The binder covers a largely helical surface of an endonuclease from Bacillaceae, taking in a stretch of strand and nearby loops. This surface is rich in lysine and arginine, with tyrosines and a methionine among them.

Target sequence: MEDHKHYLYVLECSDTTFYAGYTTNIERRIKQHNDGKGAKYTRGRTPVNCIFFEEYPTKREAMQAEYAFKQLSRENKERYMRGGTSND

The starting design is a helical minibinder of 90 residues: MSRKLIKALIKLLDYINDKLQNSDNPEEFAPLIKRVDKLYDKVEKAYKAGESISEDELKELREIANEFFSHPEHADQVIYYKDVFDYLNQ

In silico complex, binder last:
């Protein structure tokens, strides 16, 4: 049985900034963030809400996506989350 | 120290914190997590104040990064932070 799904996920923090991360369980990770047991960045910026996620076949691919997303400007992060694979 | 560099150091500390907290057994890394947590607060405060970080803080950051990337599960991820890692080790 394969229980490992690999996600890029994006949170909107209480100060309206975005935090991107990797996890195998989005609901657990969001709860960890809101309980103050998540990343350092989010502890001063709770509550957080997950506004986007994508599943990847492997941990490596999800982590590569996480890194790539983190390099984007705010504008390009928003564009990516709207469906950055548009034909247009 | 440039603001671009300090921001890169903050990103590295946040990355390390996230990976340690999201590990299968974060209790194994509790001392390292505490060190990262404390250093992150100091470096972020300096960044917001427009200040540089101290030589002691750079040494601690170097030690944290070296400990983190020495672990087999993380060693190949140093390429994402290569420039900052090399800076710390020069």
């Amino acid at each position: 049985m394969e229980d490992h799904k690999h996600y890029l996920y994006v949170l909107e923090c209480s100060d309206t900034t975005f935090y991107a991360g990797y996890t195998t369980n989005i609901e657990r990770r969001i709860k960890q963030h809101n309980d103050g047991k998540g990343a350092k960045y989010t502890r001063g910026r709770t509550p957080v809400n997950c506004i986007f996620f994508e599943e990847y076949p492997t941990k490596r691919e999800a982590m590569q996506a996480e890194y790539a997303f983190k390099q984007l400007s705010r504008e390009n992060k928003e564009r990516y989350m709207r469906g950055g694979t548009s034909n247009d | 120290m440039s603001r671009k560099l300090i921001k890169a150091l903050i990103k590295l500390l946040d990355y390390i914190n996230d990976k340690l907290q999201n590990s299968d057994n974060p209790e194994e890394f509790a001392p390292l997590i505490k060190r990262v947590d404390k250093l992150y607060d100091k470096v972020e405060k300096a960044y917001k104040a427009g200040e540089s970080i101290s030589e002691d803080e750079l040494k601690e950051l170097r030690e944290i990064a070296n400990e983190f990337f020495s672990h087999p599960e993380h060693a190949d991820q140093v390429i994402y932070y290569k420039d900052v890692f090399d800076y710390l080790n020069q």

Every structure here is predicted, and every binding outcome is computed from those structures rather than measured. Each mutant is compared with the parent sequence, the best design so far.

The first mutant is N22E+D24E. Binder Asn22, in helix 1, hydrogen-bonds to the backbone of target Tyr22 and rests against target Arg29; loop residue Asp24 has no lasting contact. On this prediction, N22E+D24E would make binding stronger, and it becomes the parent sequence. Glu22 forms salt bridges with target Arg28 and Arg29 and hydrogen bonds with target Thr23 and Thr24, while Glu24 stays free. Charge pairing is the likely reason, although neither mutation is tested alone.

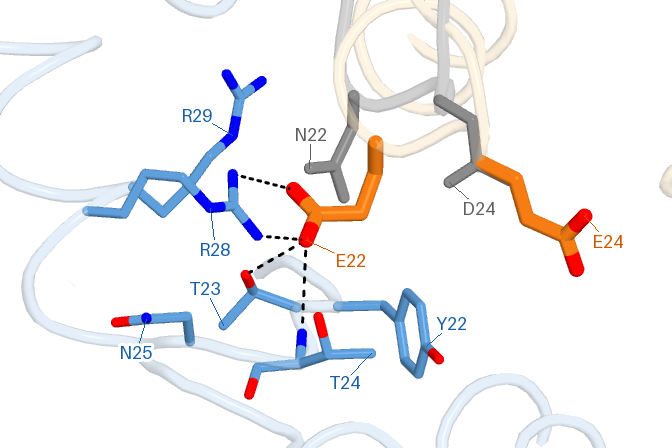
N22E+D24E near target Thr23, Arg28 and Arg29, with old side chains gray, new ones orange and target residues blue. Here and below, any dashes link polar atoms that lie close in one sampled model; some don't hold up in repeat predictions, and the text doesn't count them.

D37E+Y40N alters helix 2, where Asp37 pairs with target Lys40 and Arg43, and Tyr40 lies against that lysine. Predicted binding goes down sharply. Glu37 keeps only the arginine, Asn40 hardly reaches the lysine, and binder Asp14 loses its hydrogen bonds. Together the mutations seem to loosen the grip around target Lys40.

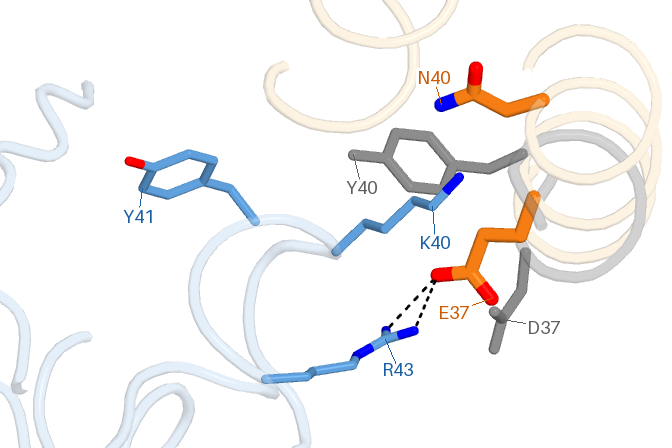
D37E+Y40N beside target Lys40, Tyr41 and Arg43.

Y40P replaces only the binder tyrosine lying against target Lys40. This mutant is expected to bind far less strongly. No reliable placement emerges, plausibly because proline both removes the aromatic ring and disrupts helix 2.

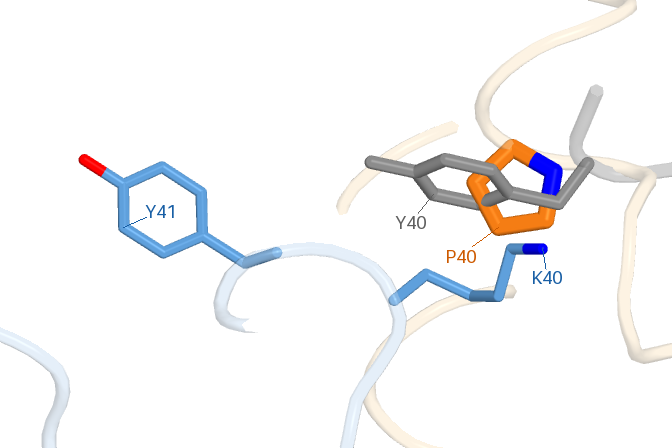
Y40P superimposed on the parent's pose, with target Lys40 and Tyr41.

Q21E+D41A changes Gln21 in helix 1, hydrogen-bonded to target Arg29 and the Gly38 backbone, and Asp41 in helix 2, paired with target Lys40. When it is introduced, the modelled complex is weaker. Glu21 turns to target Arg43, Ala41 has no partner, and binder Glu22 loses its bridge to Arg29. One new ion pair apparently cannot repay these losses.

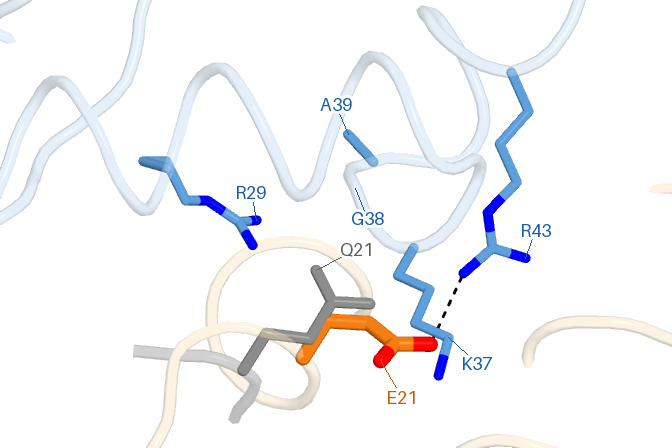
Q21E with target Arg29, Gly38 and Arg43.

D14L+Y80L changes Asp14 in helix 1, hydrogen-bonded to target Tyr19 and the backbone of Lys40 and Tyr41, and Tyr80 in helix 4, resting on target Gln64 and Tyr67. With these mutations, the complex is predicted to form much less readily. The leucines touch target Lys40 and Tyr67, respectively, but their side chains cannot hydrogen-bond. Lost polar anchoring, the lost ring or both may be responsible.

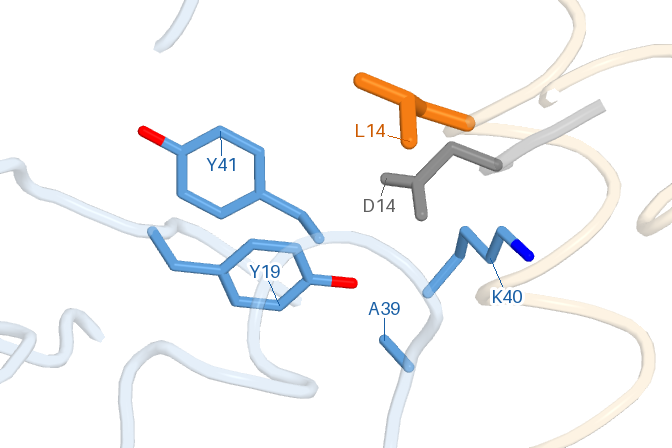
D14L with target Tyr19, Lys40 and Tyr41.

Q77L replaces a helix 4 glutamine that leans on target Met63. On this prediction, Q77L would make binding stronger, and it joins the parent sequence. Leu77 touches the same methionine, whose nonpolar side chain probably suits a hydrocarbon neighbor better than an amide.

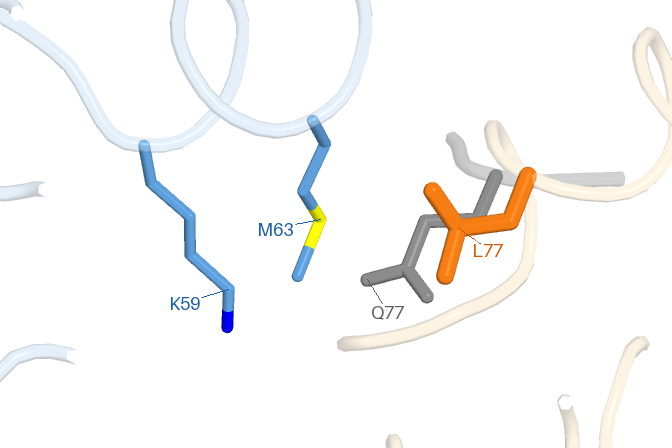
Q77L with target Lys59 and Met63.

D18S+L77M changes that leucine along with Asp18, which pairs with target Arg29 from helix 1 but sits near the like-charged target Glu66. Computed binding falls steeply. Met77 still touches target Met63, while Ser18 trades the salt bridge for hydrogen bonds to target Tyr19 and Arg29, and binder Gln21 loses its hydrogen bonds. The missing charge is a plausible but unisolated cause.

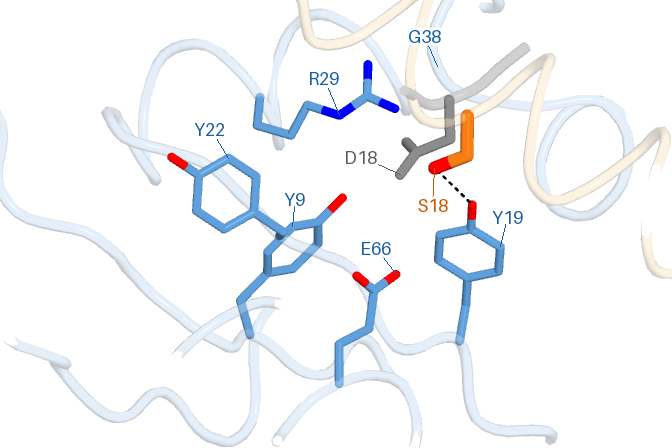
D18S with target Tyr19, Arg29 and Glu66.

D18L+D41W replaces two binder aspartates, one paired with target Arg29, the other now with target Lys40 and Arg43. The mutant is predicted to bind far less strongly. Its position on the target is uncertain; presumably nonpolar side chains are poor partners for these basic residues.

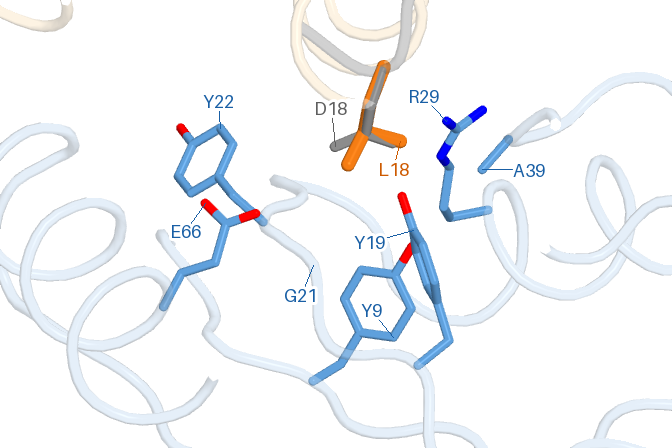
D18L superimposed on the parent's pose, with target Tyr19, Arg29 and Glu66.

E22R+E44T changes Glu22, paired with target Arg28 and Arg29, and Glu44, which has no regular partner from its place in helix 2. When both are introduced, the predicted complex is much weaker and has no dependable geometry. Repulsion between the new arginine and the target's pair is a reasonable inference.

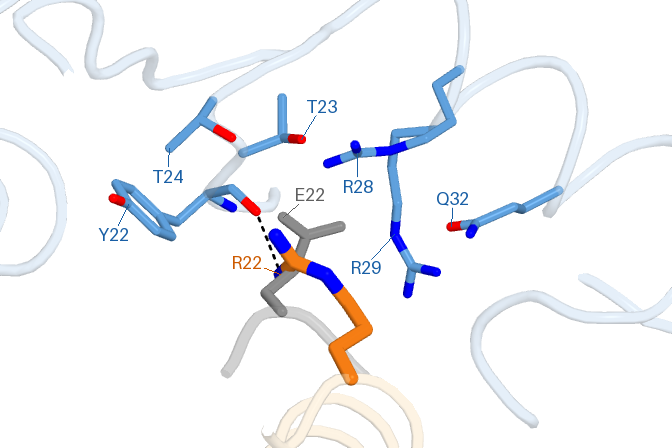
E22R with target Thr23, Arg28 and Arg29.

D18W+E22F replaces both binder acids that pair with target Arg29. If the binder undergoes this change, its complex is expected to form far less readily. No trustworthy arrangement results, perhaps because the rings add bulk while leaving the arginine without a countercharge.

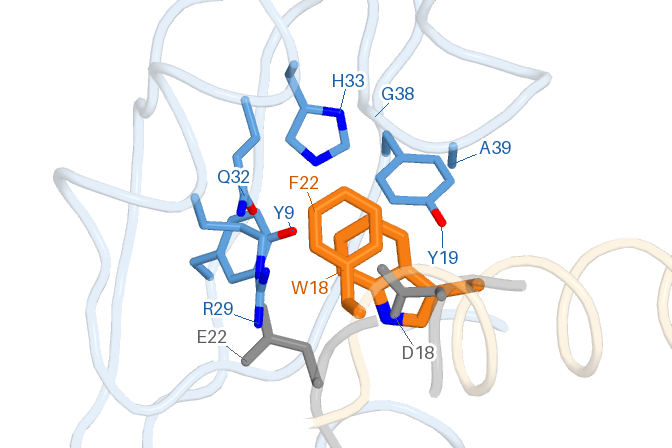
D18W+E22F with target Tyr19, Arg29 and Gln32.

E44T+E73T changes the binder's unpartnered Glu44 and its loop residue Glu73, which pairs with target Lys59. On this prediction, the mutations would make binding much weaker. Neither threonine holds a contact, and binder Gln21 lets go of target Gly38 and its bond to Arg29. The lost salt bridge may matter, but an indirect effect of E44T remains possible.

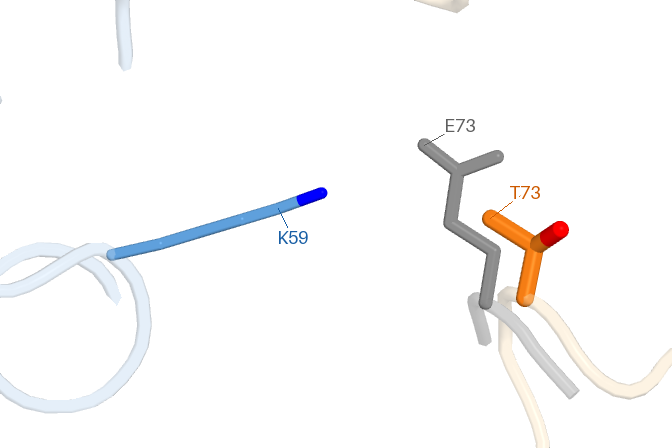
E73T with target Lys59.

Y80H replaces the binder tyrosine resting on target Tyr67. Predicted binding goes down. His80 still meets Tyr67 and adds a backbone hydrogen bond to it and contact with target Gln64, while binder Asp14 loses its bond to target Tyr41. The local contacts do not explain the decline.

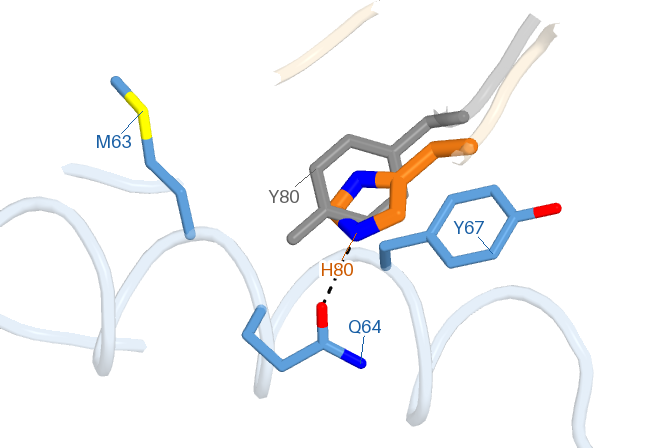
Y80H with target Met63, Gln64 and Tyr67.

D14N+D76E changes Asp14, bonded to target Tyr19, Lys40 and Tyr41, and Asp76, a helix 4 residue without a stable contact. The mutant is expected to bind more strongly and becomes the parent sequence. Asn14 keeps the hydrogen bonds and also packs against target Tyr41, while Glu76 forms a salt bridge with target Arg60. The similarly sized amide, the longer acid or both could account for the gain.

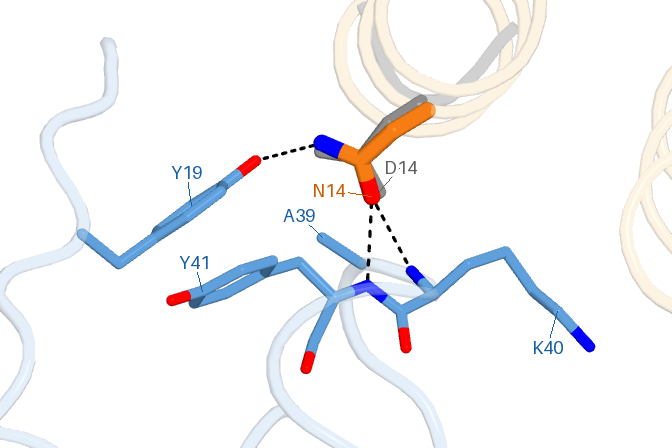
D14N with target Tyr19, Lys40 and Tyr41.

E73Q+Y80V changes the binder's partners for target Lys59 and Tyr67. When it is introduced, the computed complex is far weaker, and the binder cannot be placed with confidence. Glutamine lacks the charge and valine the ring, so either could contribute.

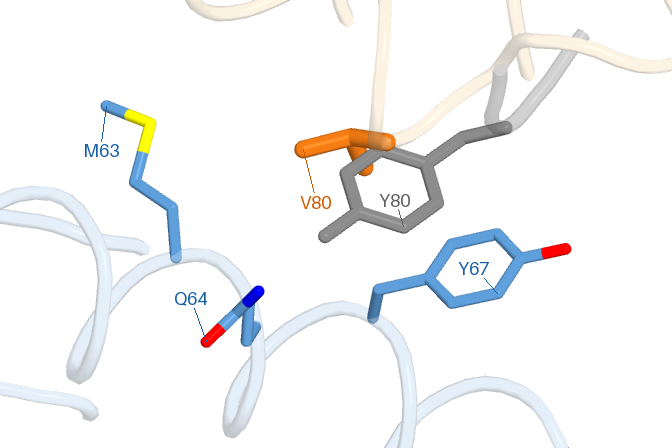
Y80V with target Met63, Gln64 and Tyr67.

N14Q+E22Y changes Asn14, bonded to target Tyr19, Lys40 and Tyr41, and Glu22, paired with target Arg28 and Arg29. With these mutations, the complex is predicted to form much less readily. Gln14 only grazes Tyr41, and the new tyrosine finds contacts including target Gln32 and His33 but cannot form salt bridges. Binder Asp18 also loses its bridge, suggesting that added packing cannot replace this polar network.

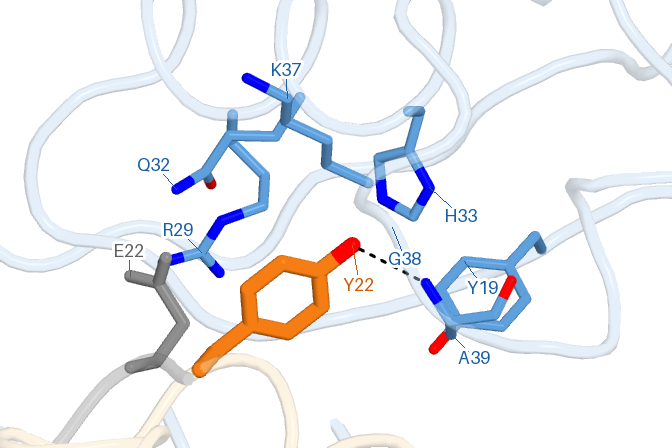
E22Y with target Arg29, Gln32 and His33.

N17S+Q21N shortens two helix 1 residues: Asn17, lying against target Lys40, and Gln21, bonded to target Arg29 and Gly38. On this prediction, binding would be much weaker. Ser17 just brushes the target, Asn21 shifts to target Gln32 and Lys37, and binder Asp37 loses its bridge to Lys40. Reach probably matters at one or both positions.

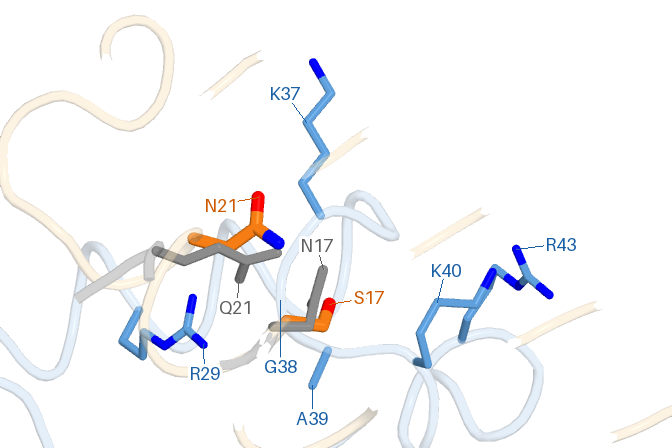
N17S+Q21N with target Arg29, Lys37, Gly38 and Lys40.

P26K replaces a helix 2 proline with no persistent target contact. Predicted binding stays about level, and the mutation is not kept. Lys26 merely skims target Gln32 and Lys37; gains at binder Asn17 and Asp18 may offset losses at Gln21.

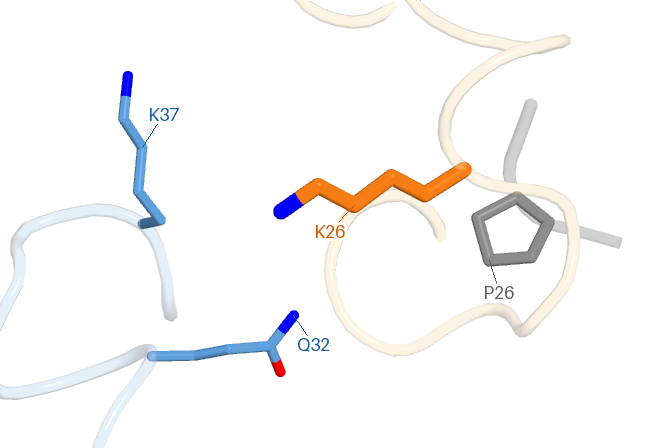
P26K with target Gln32 and Lys37.

H74F replaces a binder loop histidine that has no settled partner. The mutant is expected to bind about as strongly, so the parent sequence stands. Phe74 likewise stays clear of the target, which probably explains the indifference.

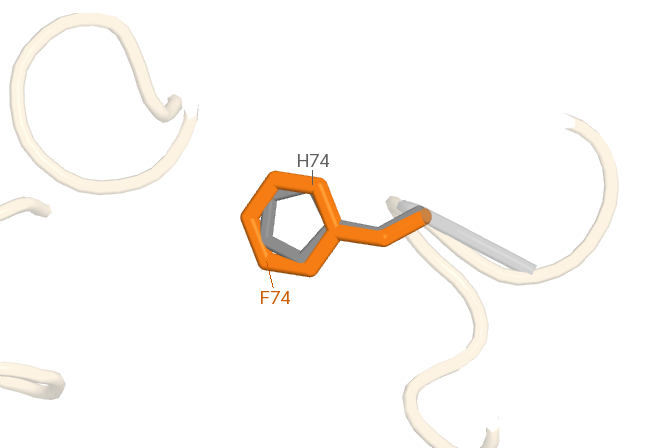
H74F, with no target residue close enough to draw.

The best design carries D14N+N22E+D24E+D76E+Q77L. It has a confidently modelled interface and is predicted to bind far better than the starting design.

Final sequence: MSRKLIKALIKLLNYINDKLQESENPEEFAPLIKRVDKLYDKVEKAYKAGESISEDELKELREIANEFFSHPEHAELVIYYKDVFDYLNQ

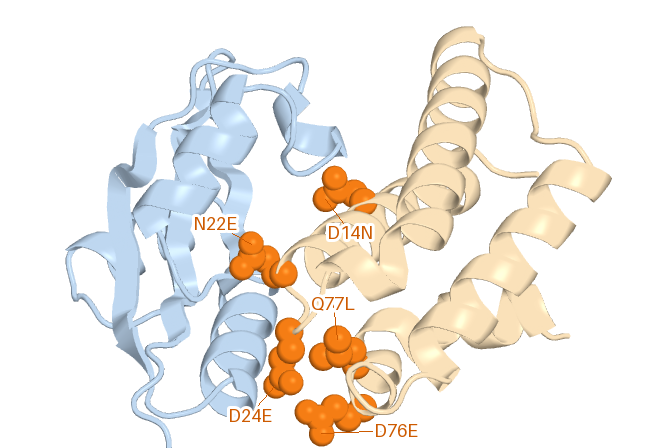
The whole final complex, with the target pale blue, the binder pale orange and side chains that differ from the start as orange spheres.

The predictions favor a binder that meets this basic surface with well-placed acids. In helix 1, Glu22 and Asp18 share target Arg29, and Glu22 also reaches target Arg28. Beside them, Asn14 and Gln21 supply amides that hydrogen-bond to the target's backbone. Binder Asn17, Asp37, Tyr40 and Asp41 surround target Lys40 with packing and negative charge. Farther along, binder Glu73 and Glu76 pair with target Lys59 and Arg60, a leucine at binder position 77 suits target Met63, and a tyrosine at position 80 is preferred against target Tyr67.

The predictions disfavor proline at binder position 40, histidine at 80, and mutants that neutralize or reverse the salt-bridging acids or change the length of the helix 1 amides. Most of these lessons come from paired mutations, so individual contributions remain inferences. The substitutions tried at binder positions 26 and 74, outside the main interface, make little predicted difference.